User: The target is an acylphosphatase from Chitinophagaceae, with this sequence: MTTTHLLISGKVQGVFYRISAKKMADQLGVKGWIRNTPDGNVEALLQGDQDIINRFIAWCKKGPDGAQVSSVQVATKDNTALLTAASFEIVS

The starting binder is a nanobody: QVQLVESGGGLVQAGGSLRLSCAASESTLSDYTVGWFRQAPGPEREFVATIDFSSGSTYYRNSVKGRFTISRDNAKNTVYLQMNNMKPEDTAVYYCAADGEYSPSSRSDNDYWGQGTQVTVSS

Co-folded model of the target and the binder:
């Protein structure tokens, strides 16, 4: 079980990024959460099979049509923040 | 909470025009980007256009660029979608939605949706 943290930078807030990401995560079976950050970025925590997570990350690099994604920073978190969510949720 | 109400849908002949409205109540739209989405028969709701309510910045799906115009009226807390030169493939239920940027003092970064308005373009 892999836990992956993303920091998504660019024109990514106020472009319906989080709602589009939830739709993609639900279609792929990715669990976790996504949120807007104070510094204008989007942050996500992902749990699932590595293959499914990789496909979600590939989508994140493009985002929805209104987004301009400049980078997606990927980090594997240690298990101290292990996520057992039943779904993928937009959080605050 | 933001409550969105769409209006202005209906039947129009191909090549015709229609204007949709999205009025917000309970809260101002000033902290939001407002968008129009549409759902034709099929699995997915697709992006049409967005406007940043405070700045007026707009963005359009390529297939509607030049035919559709999104605008806003700050005083009426309302967003409009002017649809010109309409085609049968524009037939769909049109939804208004609002998406916010991070705000430390509010929950404006939640997304909000209207209930939709039907637009039908006859050939």
């Amino acid at each position: 079980m892999t836990t992956t943290h993303l920091l998504i930078s660019g024109k990514v807030q106020g472009v319906f990024y989080r709602i589009s990401a939830k739709k993609m995560a639900d279609q792929l079976g990715v669990k976790g959460w996504i949120r807007n950050t104070p510094d204008g970025n989007v942050e996500a925590l992902l749990q699932g099979d590595q293959d499914i997570i990789n496909r979600f990350i590939a989508w994140c690099k493009k985002g929805p049509d209104g987004a301009q994604v400049s980078s997606v920073q990927v980090a594997t978190k240690d298990n101290t923040a292990l996520l057992t969510a039943a779904s993928f949720e937009i959080v605050s | 909470q933001v409550q969105l109400v769409e209006s202005g849908g209906g039947l129009v002949q191909a090549g015709g025009s229609l204007r949709l409205s999205c009025a917000a109540s309970e809260s101002t739209l000033s902290d939001y980007t407002v968008g129009w989405f549409r759902q034709a028969p099929g699995p997915e709701r697709e992006f049409v256009a967005t406007i940043d309510f405070s700045s007026g910045s707009t963005y359009y799906r390529n297939s509607v660029k030049g035919r559709f115009t999104i605008s806003r009226d700050n005083a009426k807390n309302t967003v409009y979608l002017q649809m010109n030169n309409m085609k049968p493939e524009d037939t769909a239920v049109y939804y208004c939605a609002a998406d916010g940027e991070y705000s430390p003092s509010s929950r404006s970064d939640n997304d909000y949706w209207g209930q939709g308005t039907q637009v039908t373009v006859s050939s």

Where do they meet?

Expert: The site centres on the target's Q13 to F16 loop and the helix after it, which carries R18, I19 and K23. The nanobody's CDR3 lies along this stretch and reaches the target's N36 to P38, while CDR1, CDR2 and framework residues surround it. Numbering is sequential along each chain, with no antibody scheme. All structures and binding effects here are a prediction model's presumably reasonable guesses, and none is measured.

User: Round one is D99Y, in the binder's CDR3. D99 lies against the target's G14 and F16, hydrogen bonds to the V15 and F16 backbone, and forms a salt bridge with R18. What happens?

Expert: It underperforms the starting design in silico. The model cannot place the variant reliably, so its contacts are unknown. A bulky, neutral ring probably cannot replace a compact carboxylate between backbone NH groups and an arginine.

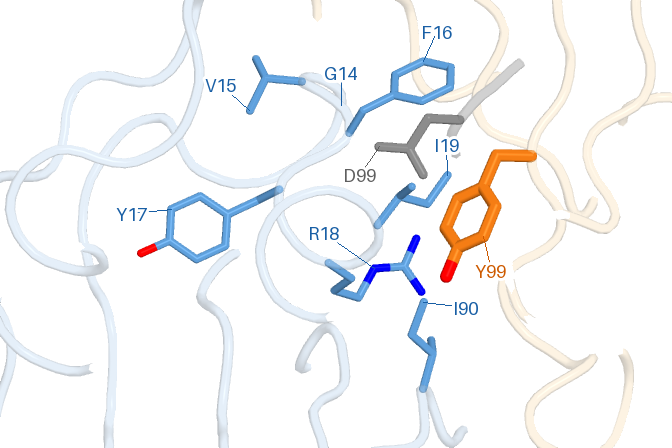
D99Y beside the target's G14 to I19, with the old side chain gray, the new one orange and target residues blue. In every panel, a dashed line is a polar contact in that particular model; the text follows the consensus of the predictions, so the two can differ.

User: What about G35R in CDR1, where the glycine only grazes the target's F16?

Expert: That is expected to be a weaker binder. No dependable pose emerges, but a long, charged side chain plausibly crowds the space F16 occupies.

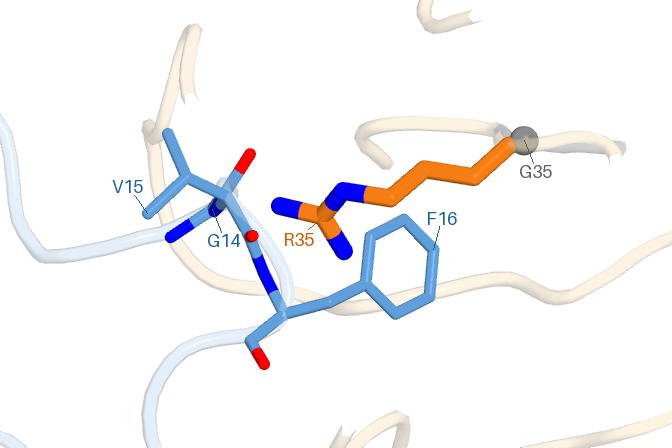
G35R laid onto the earlier design's pose, near the target's G14, V15 and F16.

User: And D99N, at the aspartate that holds the target's loop backbone and R18?

Expert: The change is predicted to be deleterious, and the binding mode is uncertain. Asparagine nearly matches aspartate in size, which suggests that the negative charge itself matters.

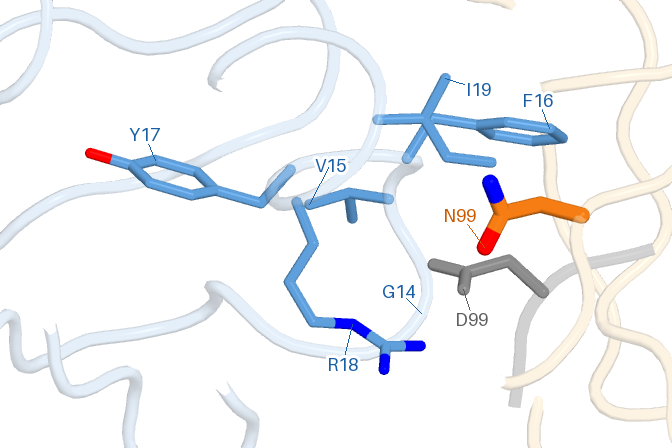
D99N with the target's G14 to I19.

User: In CDR2, T50 rests against the target's F16. How does T50D fare?

Expert: It is predicted to be neutral, so the starting design remains the running best. D50 only brushes F16, implying that the threonine's contact contributes little.

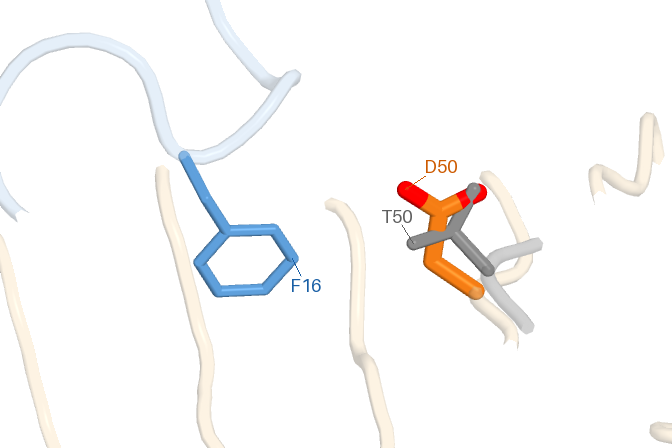
T50D next to the target's F16.

User: Next is D109N in CDR3. D109 hydrogen bonds through its backbone to the target's R18.

Expert: The two designs perform about equally in silico. N109 keeps that bond, which needs no particular side chain, so the charge here appears dispensable.

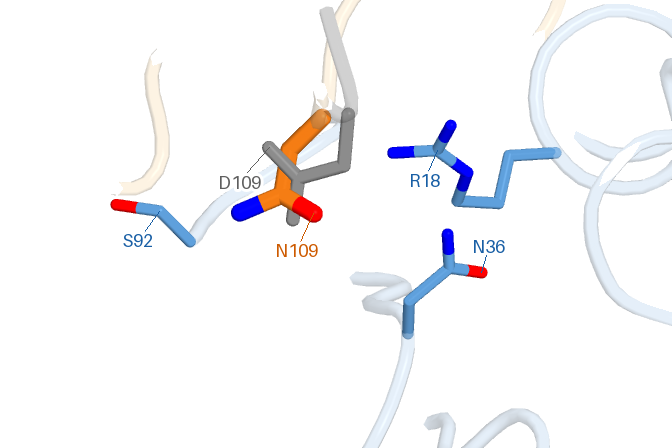
D109N with the target's R18, N36 and S92.

User: What does D99R do in place of the aspartate paired with the target's R18?

Expert: It is expected to weaken binding, and the model settles on no trustworthy arrangement. Arginine would bring positive charge up to R18. Tyrosine, asparagine and arginine all lack the carboxylate, the likeliest common explanation.

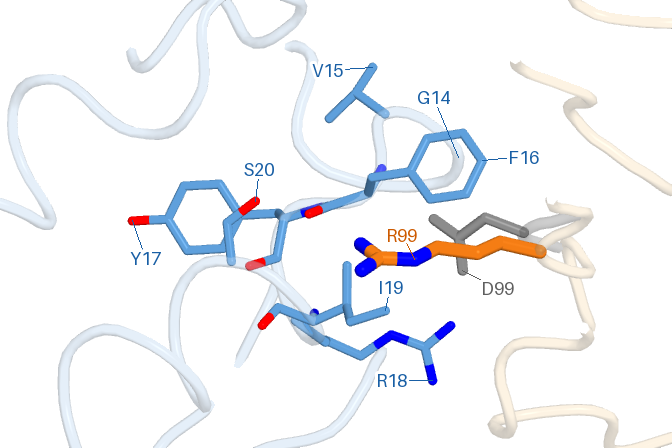
D99R laid onto the earlier design's pose, with the target's G14 to S20.

User: D111, in CDR3, sits against the target's I19. What about D111V?

Expert: It outperforms the starting design in silico by a wide margin and becomes the running best. V111 still meets I19, now pairing one hydrophobic side chain with another, which probably avoids the cost of partly burying a charge. Elsewhere, the binder's T33 gains contact with F16 and its G100 forms a backbone hydrogen bond with G14, while its F47 leaves the target's D65.

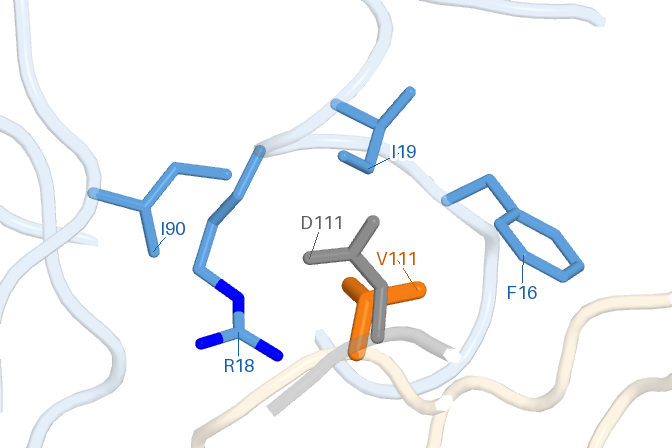
D111V with the target's F16, R18, I19 and I90.

User: With V111 in place, how does G35L do at the glycine skimming the target's F16?

Expert: A much weaker binder is expected, with no reliable pose. Leucine is hydrophobic and arginine charged, so their shared problem is probably bulk.

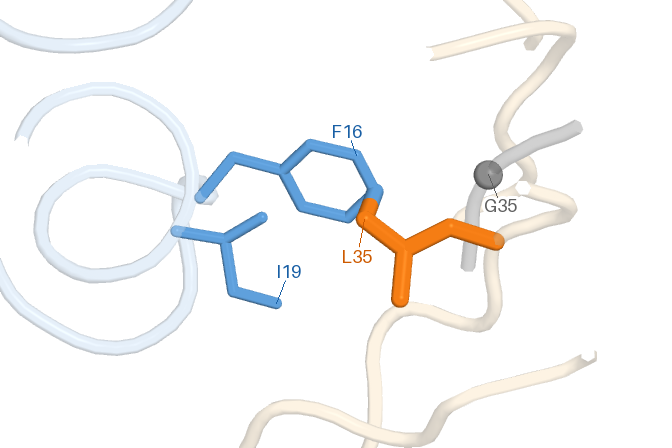
G35L near the target's F16 and I19.

User: Its CDR1 neighbour V34 also has only a glancing contact with the target's F16. What comes of V34S?

Expert: This is predicted to be beneficial and joins V111 in the running best. S34 remains marginal to F16. The binder's D52 gains a salt bridge with the target's K11, while the G100 bond to G14 and the binder's Y102 contact with N36 disappear. Serine's own contacts don't explain the gain, though a small shift of the CDR loops might.

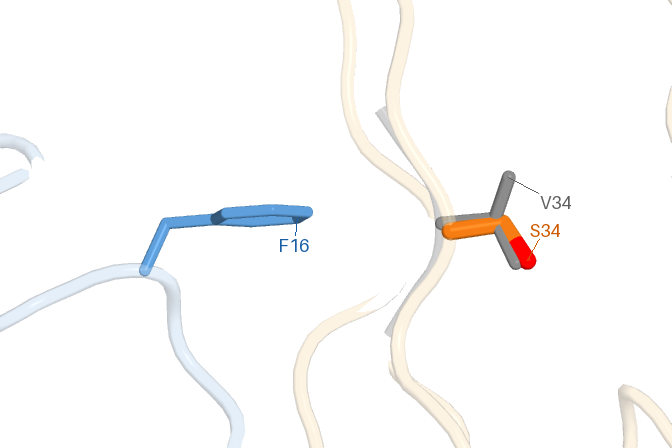
V34S beside the target's F16.

User: Now Y102P, in CDR3. Y102 lies over the target's T37 and P38, and its backbone hydrogen bonds to Q13.

Expert: It underperforms heavily in silico. P102 touches Q13 but loses the hydrogen bond and the contacts with T37 and P38, and the binder's G100 loses its bond to N36. Proline has no backbone NH or aromatic ring and restricts the loop's shape, any of which could contribute.

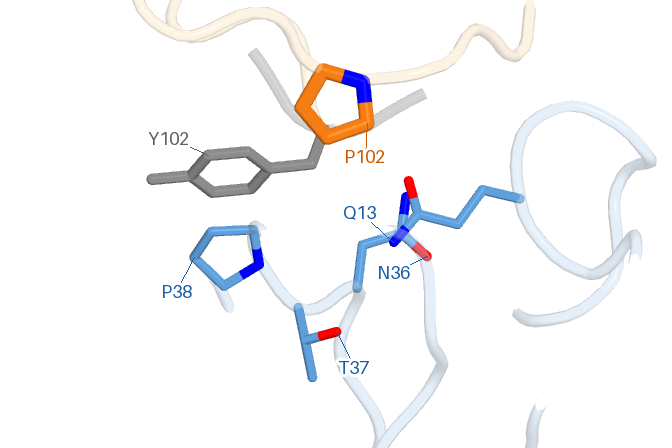
Y102P with the target's Q13, N36, T37 and P38.

User: Just before it, E101 leans on the target's Q13. What about E101N?

Expert: The change is predicted to be strongly deleterious. N101 only grazes Q13, G14 and N36, although the binder's Y102 regains contact with N36. The shorter side chain may fit Q13 poorly, and the lost charge may also count.

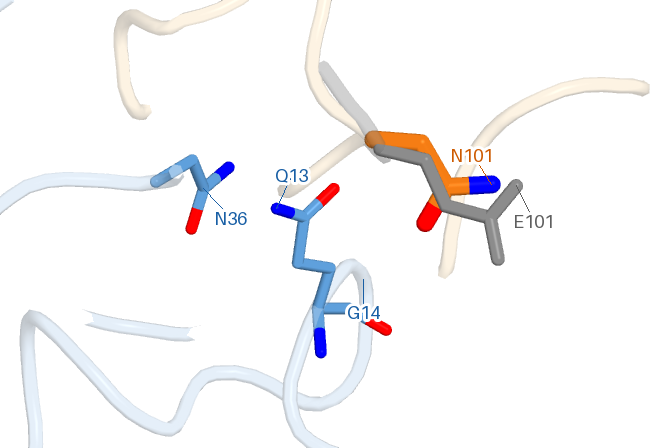
E101N with the target's Q13, G14 and N36.

User: In CDR2, Y59 covers the target's D65 and G66. How does Y59T compare?

Expert: Weaker binding is expected. T59 keeps D65 but no longer reaches G66. A flat ring can lie close against a glycine's exposed backbone, and threonine is probably too short to do so.

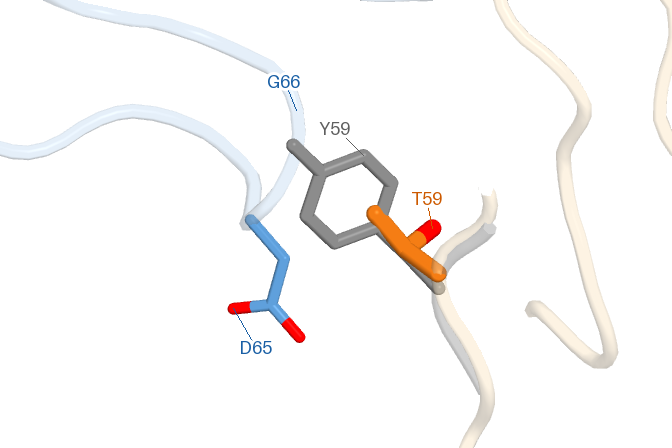
Y59T with the target's D65 and G66.

User: Then T33G, in CDR1. T33 hydrogen bonds to the target's G14 backbone and contacts F16.

Expert: This is expected to be a stronger binder, and it is carried forward with S34 and V111. G33 makes only faint contact with G14 and F16, but other binder residues engage: F53 settles against G14, D99 bonds to the G14 backbone, and the G100 backbone bonds to R18. Removing the side chain seems to let the target's loop nestle closer, outweighing the lost threonine bond.

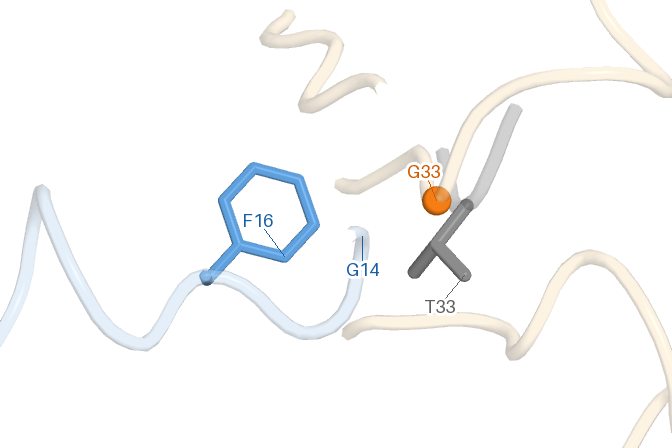
T33G beside the target's G14 and F16.

User: What does E101K do at the glutamate resting on the target's Q13?

Expert: It underperforms the running best in silico. K101 keeps the Q13 contact, but the binder's F53 comes away from G14. With asparagine also unfavorable, both length and negative charge may help here, although E101 shows no salt bridge to confirm a role for charge.

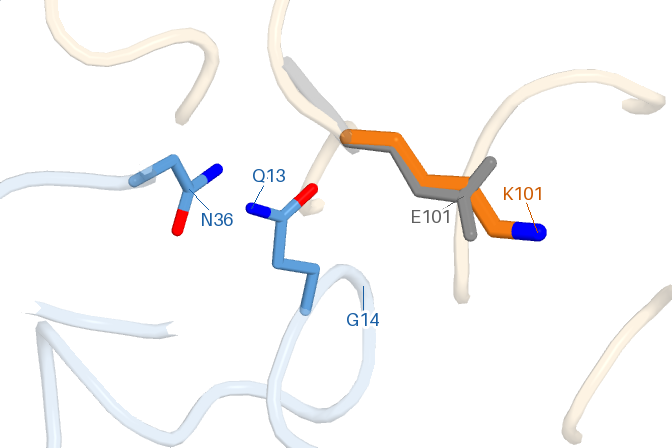
E101K with the target's Q13, G14 and N36.

User: How does G35L behave now that G33 and S34 are present? G35 still just brushes the target's F16.

Expert: It is predicted to be strongly deleterious here too, and again cannot be docked with any certainty. The smaller neighbours apparently make no room for leucine.

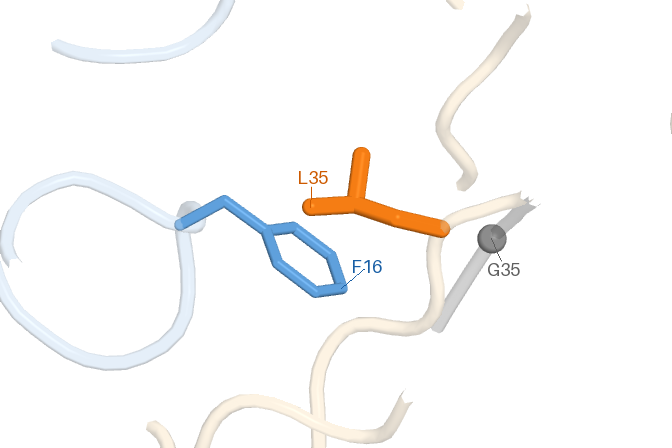
G35L laid onto the earlier design's pose, beside the target's F16.

User: And G33K, at the glycine in light contact with the target's G14 and F16?

Expert: A far weaker binder is expected. K33 presses against G14, V15 and F16. The binder's E44 forms a salt bridge with K23, and its Y59 hydrogen bonds to D65 but leaves G66. The D52 salt bridge with K11 and the F53 contact with G14 are lost. Lysine probably wedges the binder out of position, consistent with glycine outperforming threonine in silico.

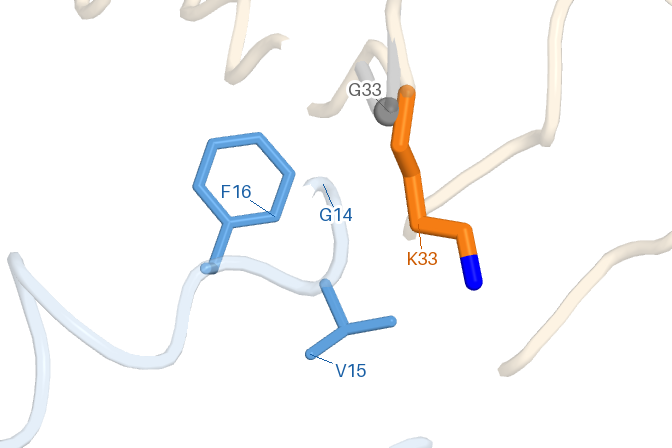
G33K with the target's G14, V15 and F16.

User: What about D109Y? In the running best, D109 has its backbone bond to the target's R18 and also touches I90.

Expert: It underperforms in silico. Y109 keeps the R18 bond and contacts S92 instead of I90, while the binder loses the D99 bond to G14 and the G100 bond to R18. Since asparagine is tolerated, the ring's bulk is a likelier cause than the missing charge.

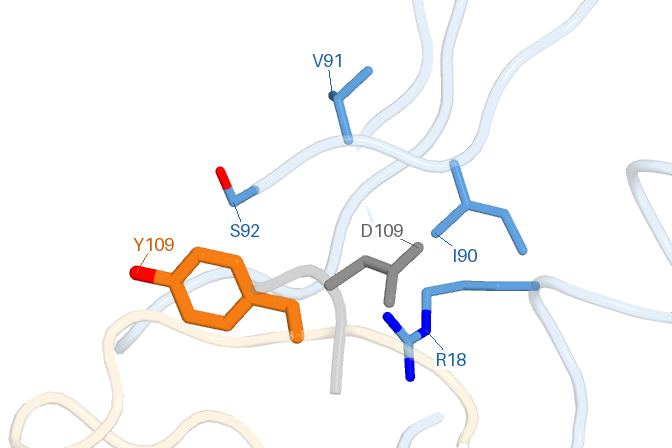
D109Y with the target's R18, I90, V91 and S92.

User: Which design is best overall?

Expert: The one combining T33G, V34S and D111V. Its interface is modelled with confidence, and it is expected to bind far more strongly than the start: QVQLVESGGGLVQAGGSLRLSCAASESTLSDYGSGWFRQAPGPEREFVATIDFSSGSTYYRNSVKGRFTISRDNAKNTVYLQMNNMKPEDTAVYYCAADGEYSPSSRSDNVYWGQGTQVTVSS

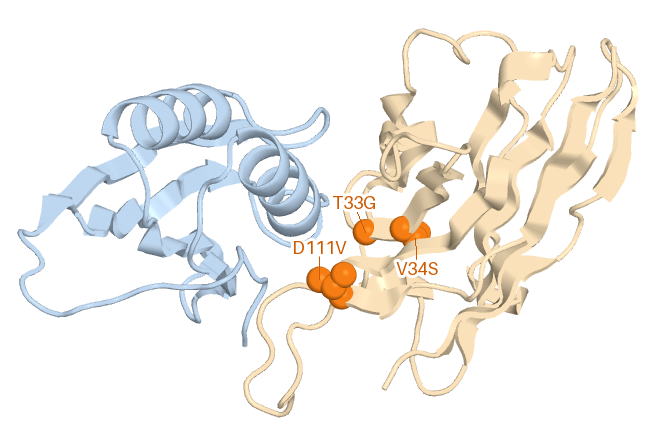
The whole final complex, with the target pale blue, the binder pale orange and side chains that differ from the start as orange spheres.

User: So what does this target want from a binder?

Expert: The predictions favor an aspartate at binder position 99, accepting hydrogen bonds from the target's G14 to F16 backbone and pairing with R18. Around that loop they favor space, with glycine at 33 and 35. Serine is preferred to valine at 34, for less clear reasons.

They also favor hydrophobic cover for the target's F16 and I19. The binder's F37 meets both, A97 meets F16, and V111 and W113 meet I19, though of these only 111 is varied. Further out, the preferred binder residues are glutamate at 101 against Q13, tyrosine at 102 over N36 to P38, and tyrosine at 59 across D65 and G66. Position 50 tolerates aspartate, and 109 tolerates asparagine.

The predictions argue against removing the carboxylate at 99, adding bulk at 33, 35 or 109, placing proline at 102, shortening 59, putting asparagine or lysine at 101, and leaving an acid at 111 against the target's I19.